# Fitting a minibinder to CheD, step by step

The surface this binder covers combines a run of strands with neighboring loops and a few helical residues, mixing oily side chains with polar and charged ones. It belongs to probable chemoreceptor glutamine deamidase CheD 1 from Ruegeria sp. All structures and outcomes here come from computer prediction, not measurement.

Target sequence: MSNVFQNTSTVTVLQGDYKVTTDPKVVFSTVLGSCIAACIYDEQVGVGGMNHFLLASSAGSGGVSARYGVHAMELLINGIMKKGALRSNLKAKVFGGAKMSANLSDIGANNADFVQRFLRDEGIPVISSSVGGTSARRVRFHACSGAAQQTHVADDRRLGEEERAAVARTQAAPARKPAAADNVTLF

Starting minibinder, 64 residues: MKEEIYRLIMEAVKIDVSLQRRFERGEISEEVYKKAMKEVRKAEREIFRLADEMEEMLEWEYVR

Folding the sequences together gives this model.
Amino acid sequence: MSNVFQNTSTVTVLQGDYKVTTDPKVVFSTVLGSCIAACIYDEQVGVGGMNHFLLASSAGSGGVSARYGVHAMELLINGIMKKGALRSNLKAKVFGGAKMSANLSDIGANNADFVQRFLRDEGIPVISSSVGGTSARRVRFHACSGAAQQTHVADDRRLGEEERAAVARTQAAPARKPAAADNVTLF
Amino acid sequence: MKEEIYRLIMEAVKIDVSLQRRFERGEISEEVYKKAMKEVRKAEREIFRLADEMEEMLEWEYVR
């Protein structure tokens, strides 16, 4: 059993930020709704980092949001490389991209797609991902080893179940159960 | 109590994203954006610290 999360210091990574470390006592932590976190690391050297960002619109347009996403990813990768990582050792794990409201465009899916395409184009393998769904995630990442943990947070199962129940009551026939679309007020 | 702390985090993140979008659309100045965002992020860090104090009650899933 891995003990890399024992006796560690938690460092929070907020939206719009990135952090990089070579300190094996550091664990990066963040909370993700429709935002995305890329966790990139070189376990051979013992260096890695995490970012947290949101693209406000489709990255496929090539507009301001796409350039913002590219910049966020470049800052993270460059930061890791400056700490001595070898490009050929880099691996990634990607988290977030939840659909936080049933009646909004799926910004979360767009974020996840952008990051995965960016990493593929850069030749950095995404070895694990936990993207999509309808619940926010709390993520912890031990950057020096690449170990990651998540849990679902702000999971308003009660609110989501209430919403599904309300939709069912307004439909005359047995309706397909609504997706676990709760949090219509979240991004 | 745990649910309320994470609900507060999600509310703070929504404000964070909203400020970013308004700044990108030119609806607020860089000065207003930086000042407001500084306060929002201060609040996010404090709420995260509270969540960390309750961390023992979380069930973590390893993502391999």
């Amino acid at each position: 059993m891995s003990n890399v999360f024992q006796n560690t210091s938690t460092v929070t990574v907020l939206q719009g930020d990135y952090k990089v470390t070579t300190d094996p006592k550091v664990v990066f932590s963040t909370v993700l709704g429709s935002c995305i976190a890329a966790c990139i690391y070189d376990e051979q050297v013992g260096v890695g980092g995490m970012n947290h960002f949101l693209l406000a619109s489709s990255a496929g347009s090539g507009g301001v949001s796409a350039r913002y996403g590219v910049h966020a990813m470049e800052l993270l990768i460059n930061g890791i490389m400056k700490k001595g990582a070898l490009r050929s050792n880099l691996k990634a794990k990607v988290f977030g991209g939840a659909k936080m409201s049933a009646n909004l465009s799926d910004i979360g899916a767009n974020n996840a797609d952008f990051v995965q395409r960016f990493l593929r184009d850069e030749g950095i393998p995404v070895i694990s991902s936990s993207v999509g769904g309808t619940s926010a995630r709390r993520v912890r990442f031990h950057a020096c080893s690449g170990a990651a943990q998540q849990t679902h947070v702000a999971d308003d199962r009660r609110l989501g179940e209430e919403e599904r129940a309300a939709v069912a009551r307004t439909q005359a026939a047995p309706a397909r159960k609504p997706a676990a679309a709760d949090n219509v007020t979240l991004f | 109590m745990k649910e309320e702390i994470y609900r507060l985090i999600m509310e703070a993140v929504k404000i964070d994203v909203s400020l970013q979008r308004r700044f990108e659309r030119g609806e607020i100045s860089e000065e207003v954006y930086k000042k407001a965002m500084k306060e929002v992020r201060k609040a996010e860090r404090e709420i995260f610290r509270l969540a960390d104090e309750m961390e023992e009650m979380l069930e973590w899933e390893y993502v391999r």

Each step makes one or more substitutions in the running best binder and is judged against it.

1. Is it true that changing isoleucine 9 to tyrosine leaves binding unaffected? Prediction: essentially, yes. With or without this aromatic ring on the first helix, the binder finds no reliable placement, so the start remains the running best.

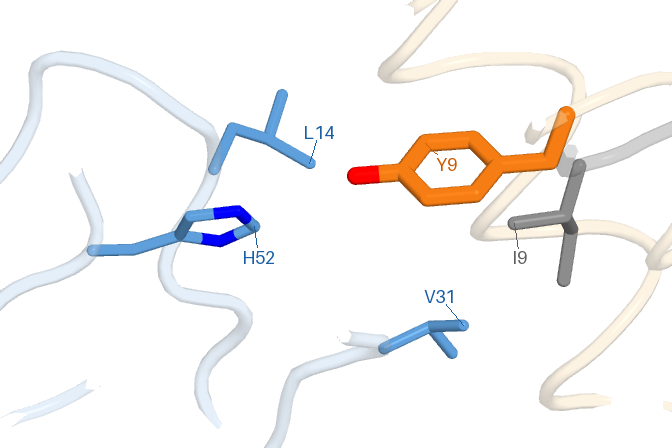
Isoleucine 9 (gray) to tyrosine (orange), with target Leu14, Val31 and His52 in blue. Dashes in these pictures mark polar contacts in a single prediction; the text follows the consensus of the predictions, so the two can differ.

2. Could isoleucine 9 to tryptophan and aspartate 52 to glutamine cost the binder some grip? Prediction: no, it stays equally poor. More bulk on the first helix and one less charge on the second leave its position uncertain. Neither is kept.

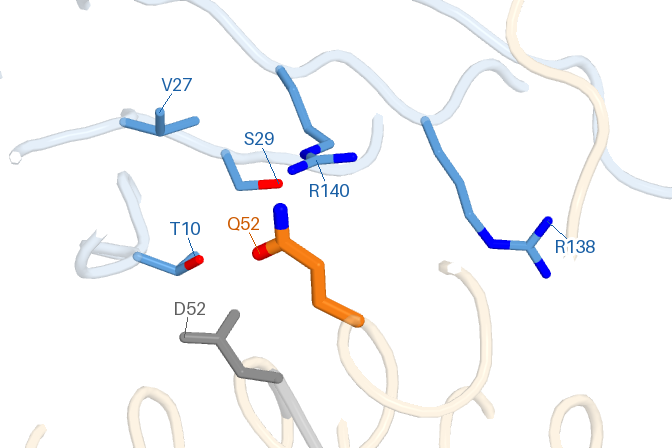
Aspartate 52 to glutamine, with target Ser29, Arg138 and Arg140.

3. What does glutamate 61 to leucine do to target engagement? Prediction: probably nothing. Making this tail residue hydrophobic yields no trustworthy interface, and the substitution is dropped.

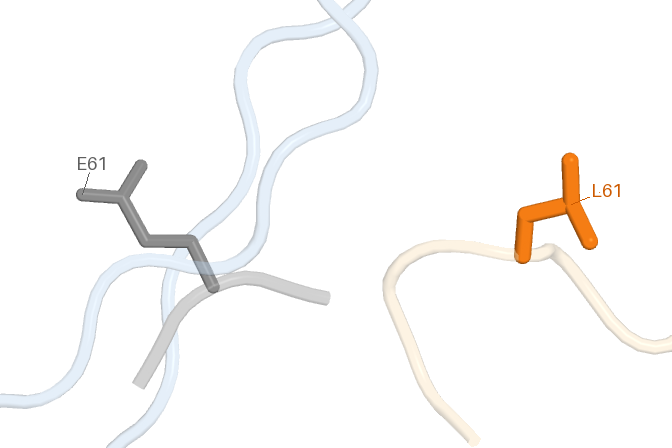
Glutamate 61 to leucine, with no target residue near enough to draw.

4. Is binding unaffected by glutamine 20 to tyrosine and tryptophan 60 to asparagine? Prediction: yes, it remains poor. The first helix gains an aromatic and the tail loses one, without settling the binder anywhere. The start stands.

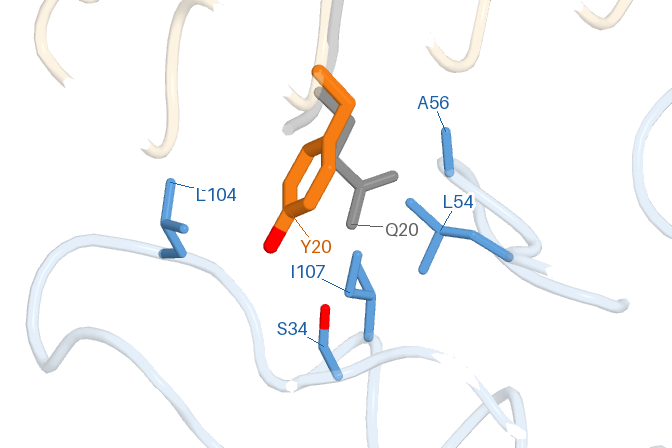
Glutamine 20 to tyrosine, with target Leu54, Ala56 and Ile107.

5. Could tyrosine 6 to phenylalanine, phenylalanine 48 to alanine, glutamate 55 to aspartate and tryptophan 60 to lysine loosen the grip? Prediction: no, it is as poor as before. Trimming side chains in both helices and the tail leaves the docking unresolved, and all four are discarded.

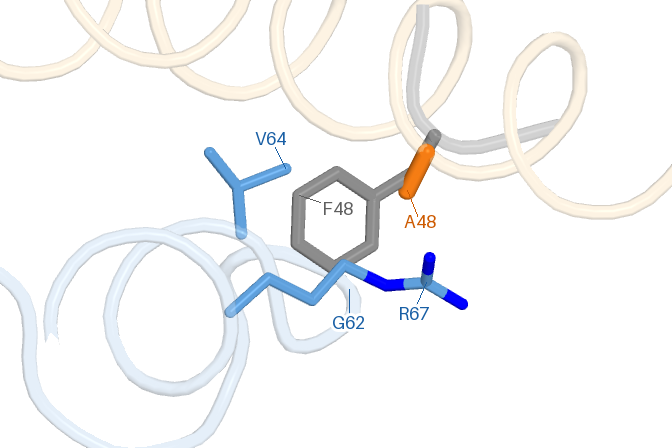
Phenylalanine 48 to alanine, with target Gly62, Val64 and Arg67.

6. How do lysine 14 to glutamine and arginine 41 to threonine affect engagement? Prediction: probably no change. Removing a positive charge from each helix produces no dependable contacts, so neither substitution stays.

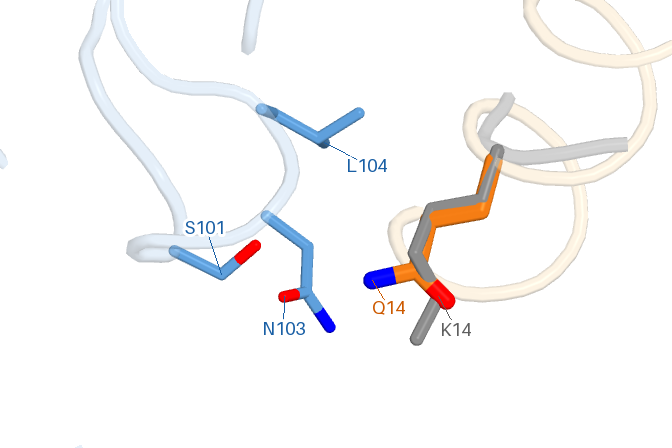
Lysine 14 to glutamine, with target Ser101, Asn103 and Leu104.

7. Does leucine 58 to tryptophan leave binding as it is? Prediction: yes, equally poor. A large ring early in the tail fails to anchor the binder and is set aside.

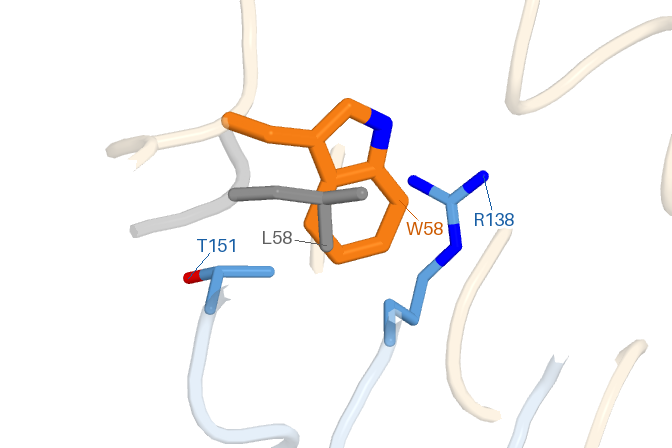
Leucine 58 to tryptophan, with target Arg138 and Thr151.

8. Might arginine 7 to alanine, isoleucine 9 to phenylalanine, arginine 41 to tryptophan and tryptophan 60 to glutamine weaken the hold? Prediction: no, it stays just as weak. The helices become greasier but still have no clear seat on the target. None is retained.

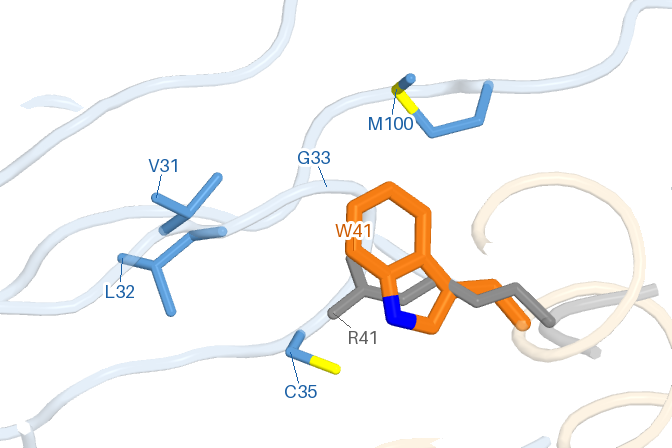
Arginine 41 to tryptophan, with target Val31, Cys35 and Met100.

9. What happens to engagement with methionine 10 to tryptophan, lysine 14 to isoleucine, leucine 58 to tyrosine and valine 63 to isoleucine? Prediction: probably nothing. New aromatic and hydrophobic groups in the first helix and tail leave the placement in doubt, and the start remains the running best.

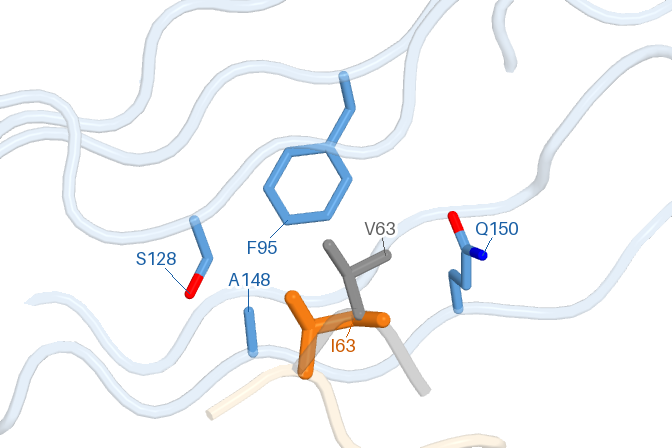
Valine 63 to isoleucine, with target Phe95, Ala148 and Gln150.

10. Is it true that lysine 14 to glutamate leaves binding unaffected? Prediction: no, binding rises. The binder now has a defined position, with Glu14 on its first helix hydrogen bonding to target Ser101 and resting against target Leu104. A carboxylate is a good acceptor for a serine hydroxyl. Glutamine and isoleucine here brought no gain, albeit alongside other substitutions, so gaining the acid may matter more than losing the lysine. This becomes the running best.

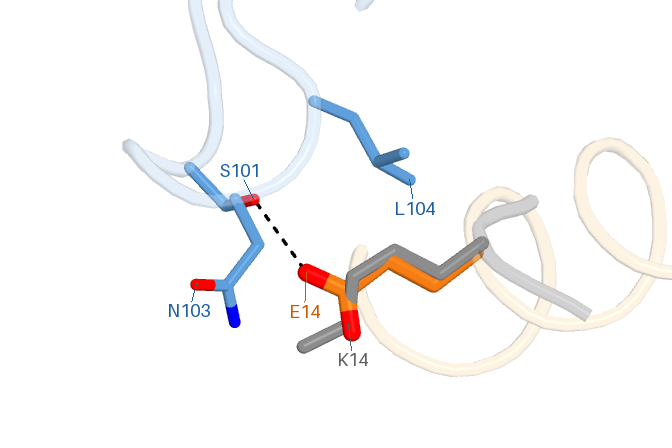
Lysine 14 to glutamate, with target Ser101, Asn103 and Leu104.

11. Could tyrosine 6 to phenylalanine, methionine 10 to arginine, aspartate 16 to serine and valine 63 to isoleucine cost some grip? Prediction: no, the grip tightens greatly. On the first helix, Tyr6 lay against target Ala136 and Val153, whereas Phe6 meets target Met100, Ser135, Val153, Ala154 and Asp155. Losing the hydroxyl may help the ring settle among the nonpolar groups there. Binder Arg10 still touches target Met100, Ser16 preserves a hydrogen bond to target Gln15, and Ile63 repeats valine's contacts in the tail. The binder also shifts, bringing its Ile9 onto the target while giving up packing on target Leu54. All four are carried forward, and none can be credited alone.

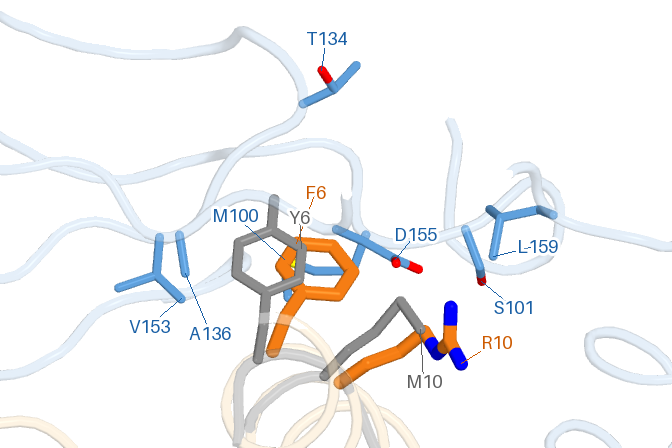
Tyrosine 6 to phenylalanine and methionine 10 to arginine, with target Met100, Val153 and Asp155.

12. How does engagement respond to glutamate 3 to glutamine, tryptophan 60 to phenylalanine, tyrosine 62 to tryptophan and arginine 64 to histidine? Prediction: probably no change. Binder position 3 trades target Asp155 for Leu159. In the tail, Phe60 keeps tryptophan's partners, while Trp62 touches more of the target's N terminus but loses a hydrogen bond to target Gln149. Binder position 64 bonds to target Ser128 through its backbone, which may explain its tolerance. The running best is unchanged.

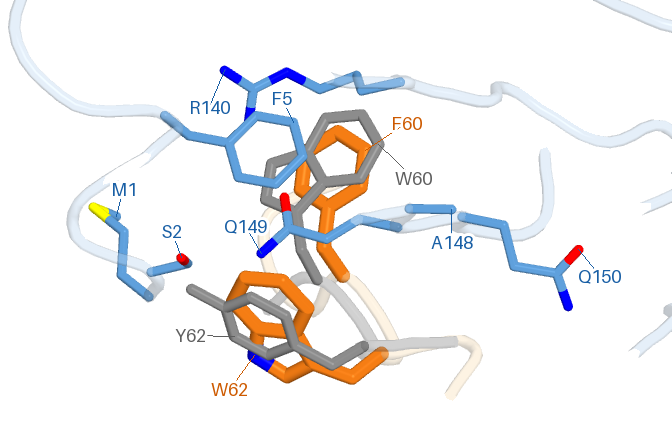
Tryptophan 60 to phenylalanine and tyrosine 62 to tryptophan, with target Phe5, Arg140 and Gln149.

13. Is binding unaffected by glutamate 44 to glutamine? Prediction: essentially, yes. From the second helix, acid and amide both hydrogen bond to the backbone and side chain of target Gln15, suggesting the charge is dispensable. The binder keeps Glu44.

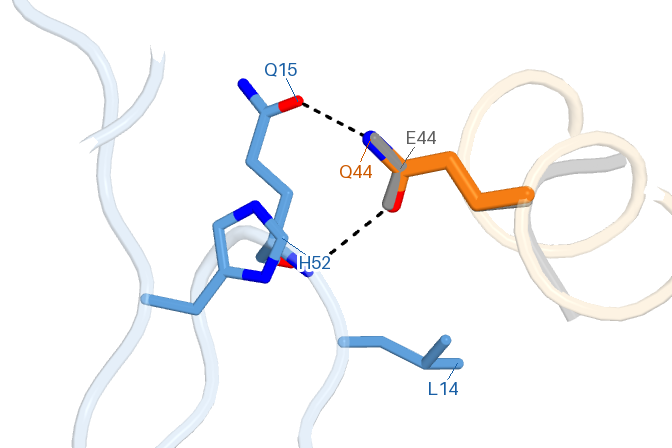
Glutamate 44 to glutamine, with target Leu14, Gln15 and His52.

14. Could valine 17 to isoleucine, lysine 42 to tyrosine, phenylalanine 48 to serine and arginine 64 to threonine loosen the grip? Prediction: no, it stays about the same. Binder positions 17 and 64 keep their partners, and 42 has no lasting contact either way. On the second helix, Phe48 covered target Thr12, Leu14, Thr30, Val31 and His52, but serine only grazes Thr12 and Val31. The contacts do not explain why that loss is tolerated. None is kept.

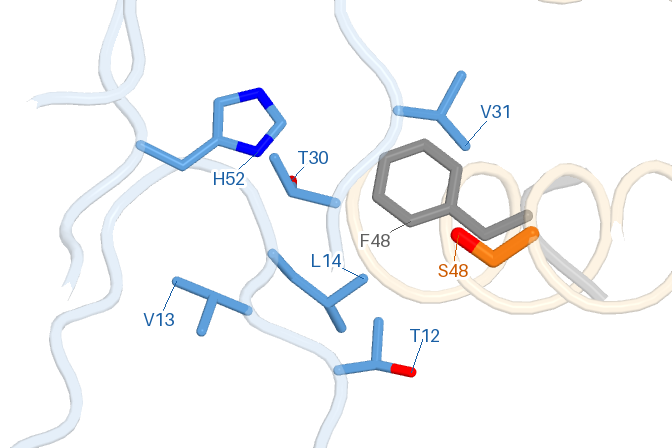
Phenylalanine 48 to serine, with target Thr12, Val31 and His52.

15. What do phenylalanine 48 to methionine and tyrosine 62 to tryptophan mean for engagement? Prediction: probably stronger engagement. Binder Met48 gives up target Leu14 and His52 and reaches Ser29 and Arg138, perhaps because a flexible chain follows these strands better than a rigid ring. Binder Trp62 lies against target Phe5 and Gln149 without tyrosine's hydrogen bond. Neither substitution is tested alone, and both enter the running best.

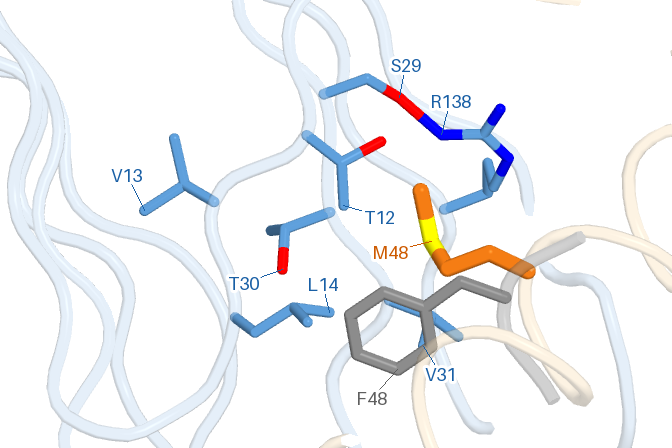
Phenylalanine 48 to methionine, with target Ser29, Val31 and Arg138.

16. Do arginine 21 to glutamine and tryptophan 60 to glutamate leave binding unaffected? Prediction: yes, essentially. On the first helix, Gln21 maintains the hydrogen bond to the backbone of target Ala56. In the tail, Glu60 loses most of tryptophan's broad packing but forms a salt bridge with target Arg140, which may compensate. Neither is adopted.

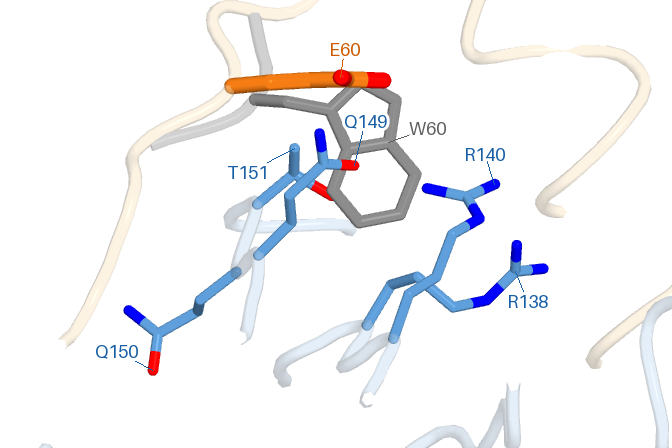
Tryptophan 60 to glutamate, with target Arg138, Arg140 and Thr151.

17. Could phenylalanine 6 to glutamate and arginine 10 to methionine cost some grip? Prediction: yes, the grip loosens. Binder Phe6 nestled among target Met100, Ala154, Asp155, Asp156 and Leu159, whereas glutamate reaches only target Ala136, bonding to its backbone. An acid probably suits that oily, acidic patch poorly. Binder Met10 keeps arginine's packing but loses the salt bridge that the running best makes with target Asp156. Either loss could be responsible, and both substitutions are discarded.

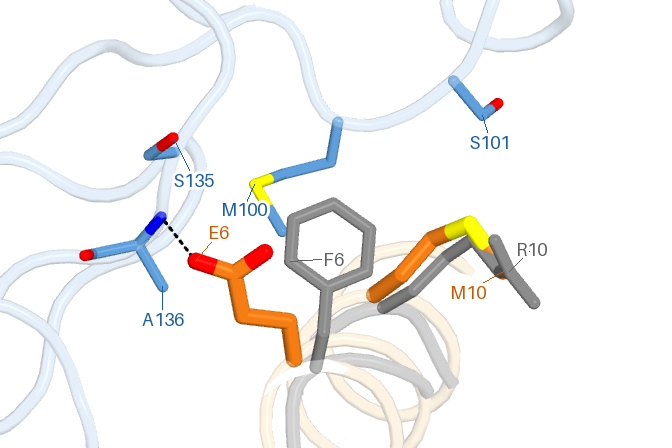
Phenylalanine 6 to glutamate and arginine 10 to methionine, with target Met100, Ser101 and Ala136.

18. How do glutamine 20 to tryptophan and tryptophan 60 to tyrosine affect engagement? Prediction: probably weaker engagement. On the first helix, Gln20 hydrogen bonded to the backbone of target Leu54 and Ala56. Tryptophan forfeits those bonds, despite adding others to target Ser57 and Ser65 and reaching Val64 and Tyr68. Binder Tyr60 keeps the same partners, making position 20 the likelier, though unproven, cause. Neither is kept.

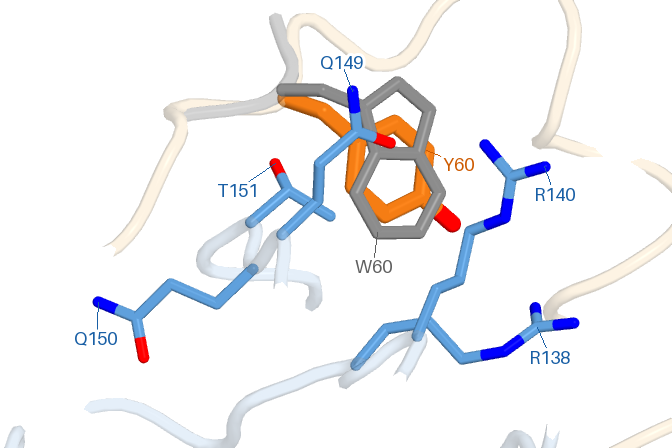
Tryptophan 60 to tyrosine, with target Arg138, Arg140 and Gln149.

The overall best design comes from step 15, includes the substitutions from steps 10 and 11, and is predicted to bind far better than the start.

Final sequence: MKEEIFRLIREAVEISVSLQRRFERGEISEEVYKKAMKEVRKAEREIMRLADEMEEMLEWEWIR

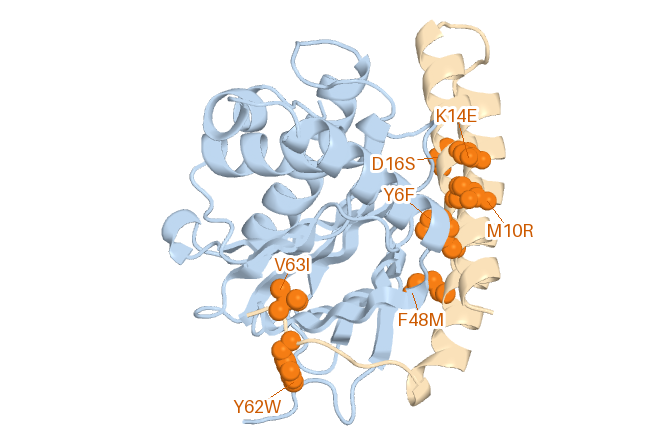
The final complex, with the target pale blue, the binder pale orange and side chains that differ from the start as orange spheres.

What does this target want? On the binder's first helix, the predictions favor glutamate at 14, the only gain traced to a single substitution. They also favor a nonpolar ring at 6 together with arginine at 10, beside target Met100 and Asp156, and an amide at 20 to bond with the target's backbone. Binder Ser16 and Ile63 belong to the largest gain, though their share is unknown.

On the second helix, the predictions favor a hydrogen bonding partner for target Gln15 at 44, and methionine at 48 when paired with tryptophan at 62. The tail lies along the target's strands through backbone bonds and packing, and position 60 appears to accept either a ring or an acid. The combinations to avoid are an acid at 6 with loss of Arg10, and tryptophan at 20 with tyrosine at 60. Simply adding greasy bulk to a binder with no settled position brings no predicted benefit.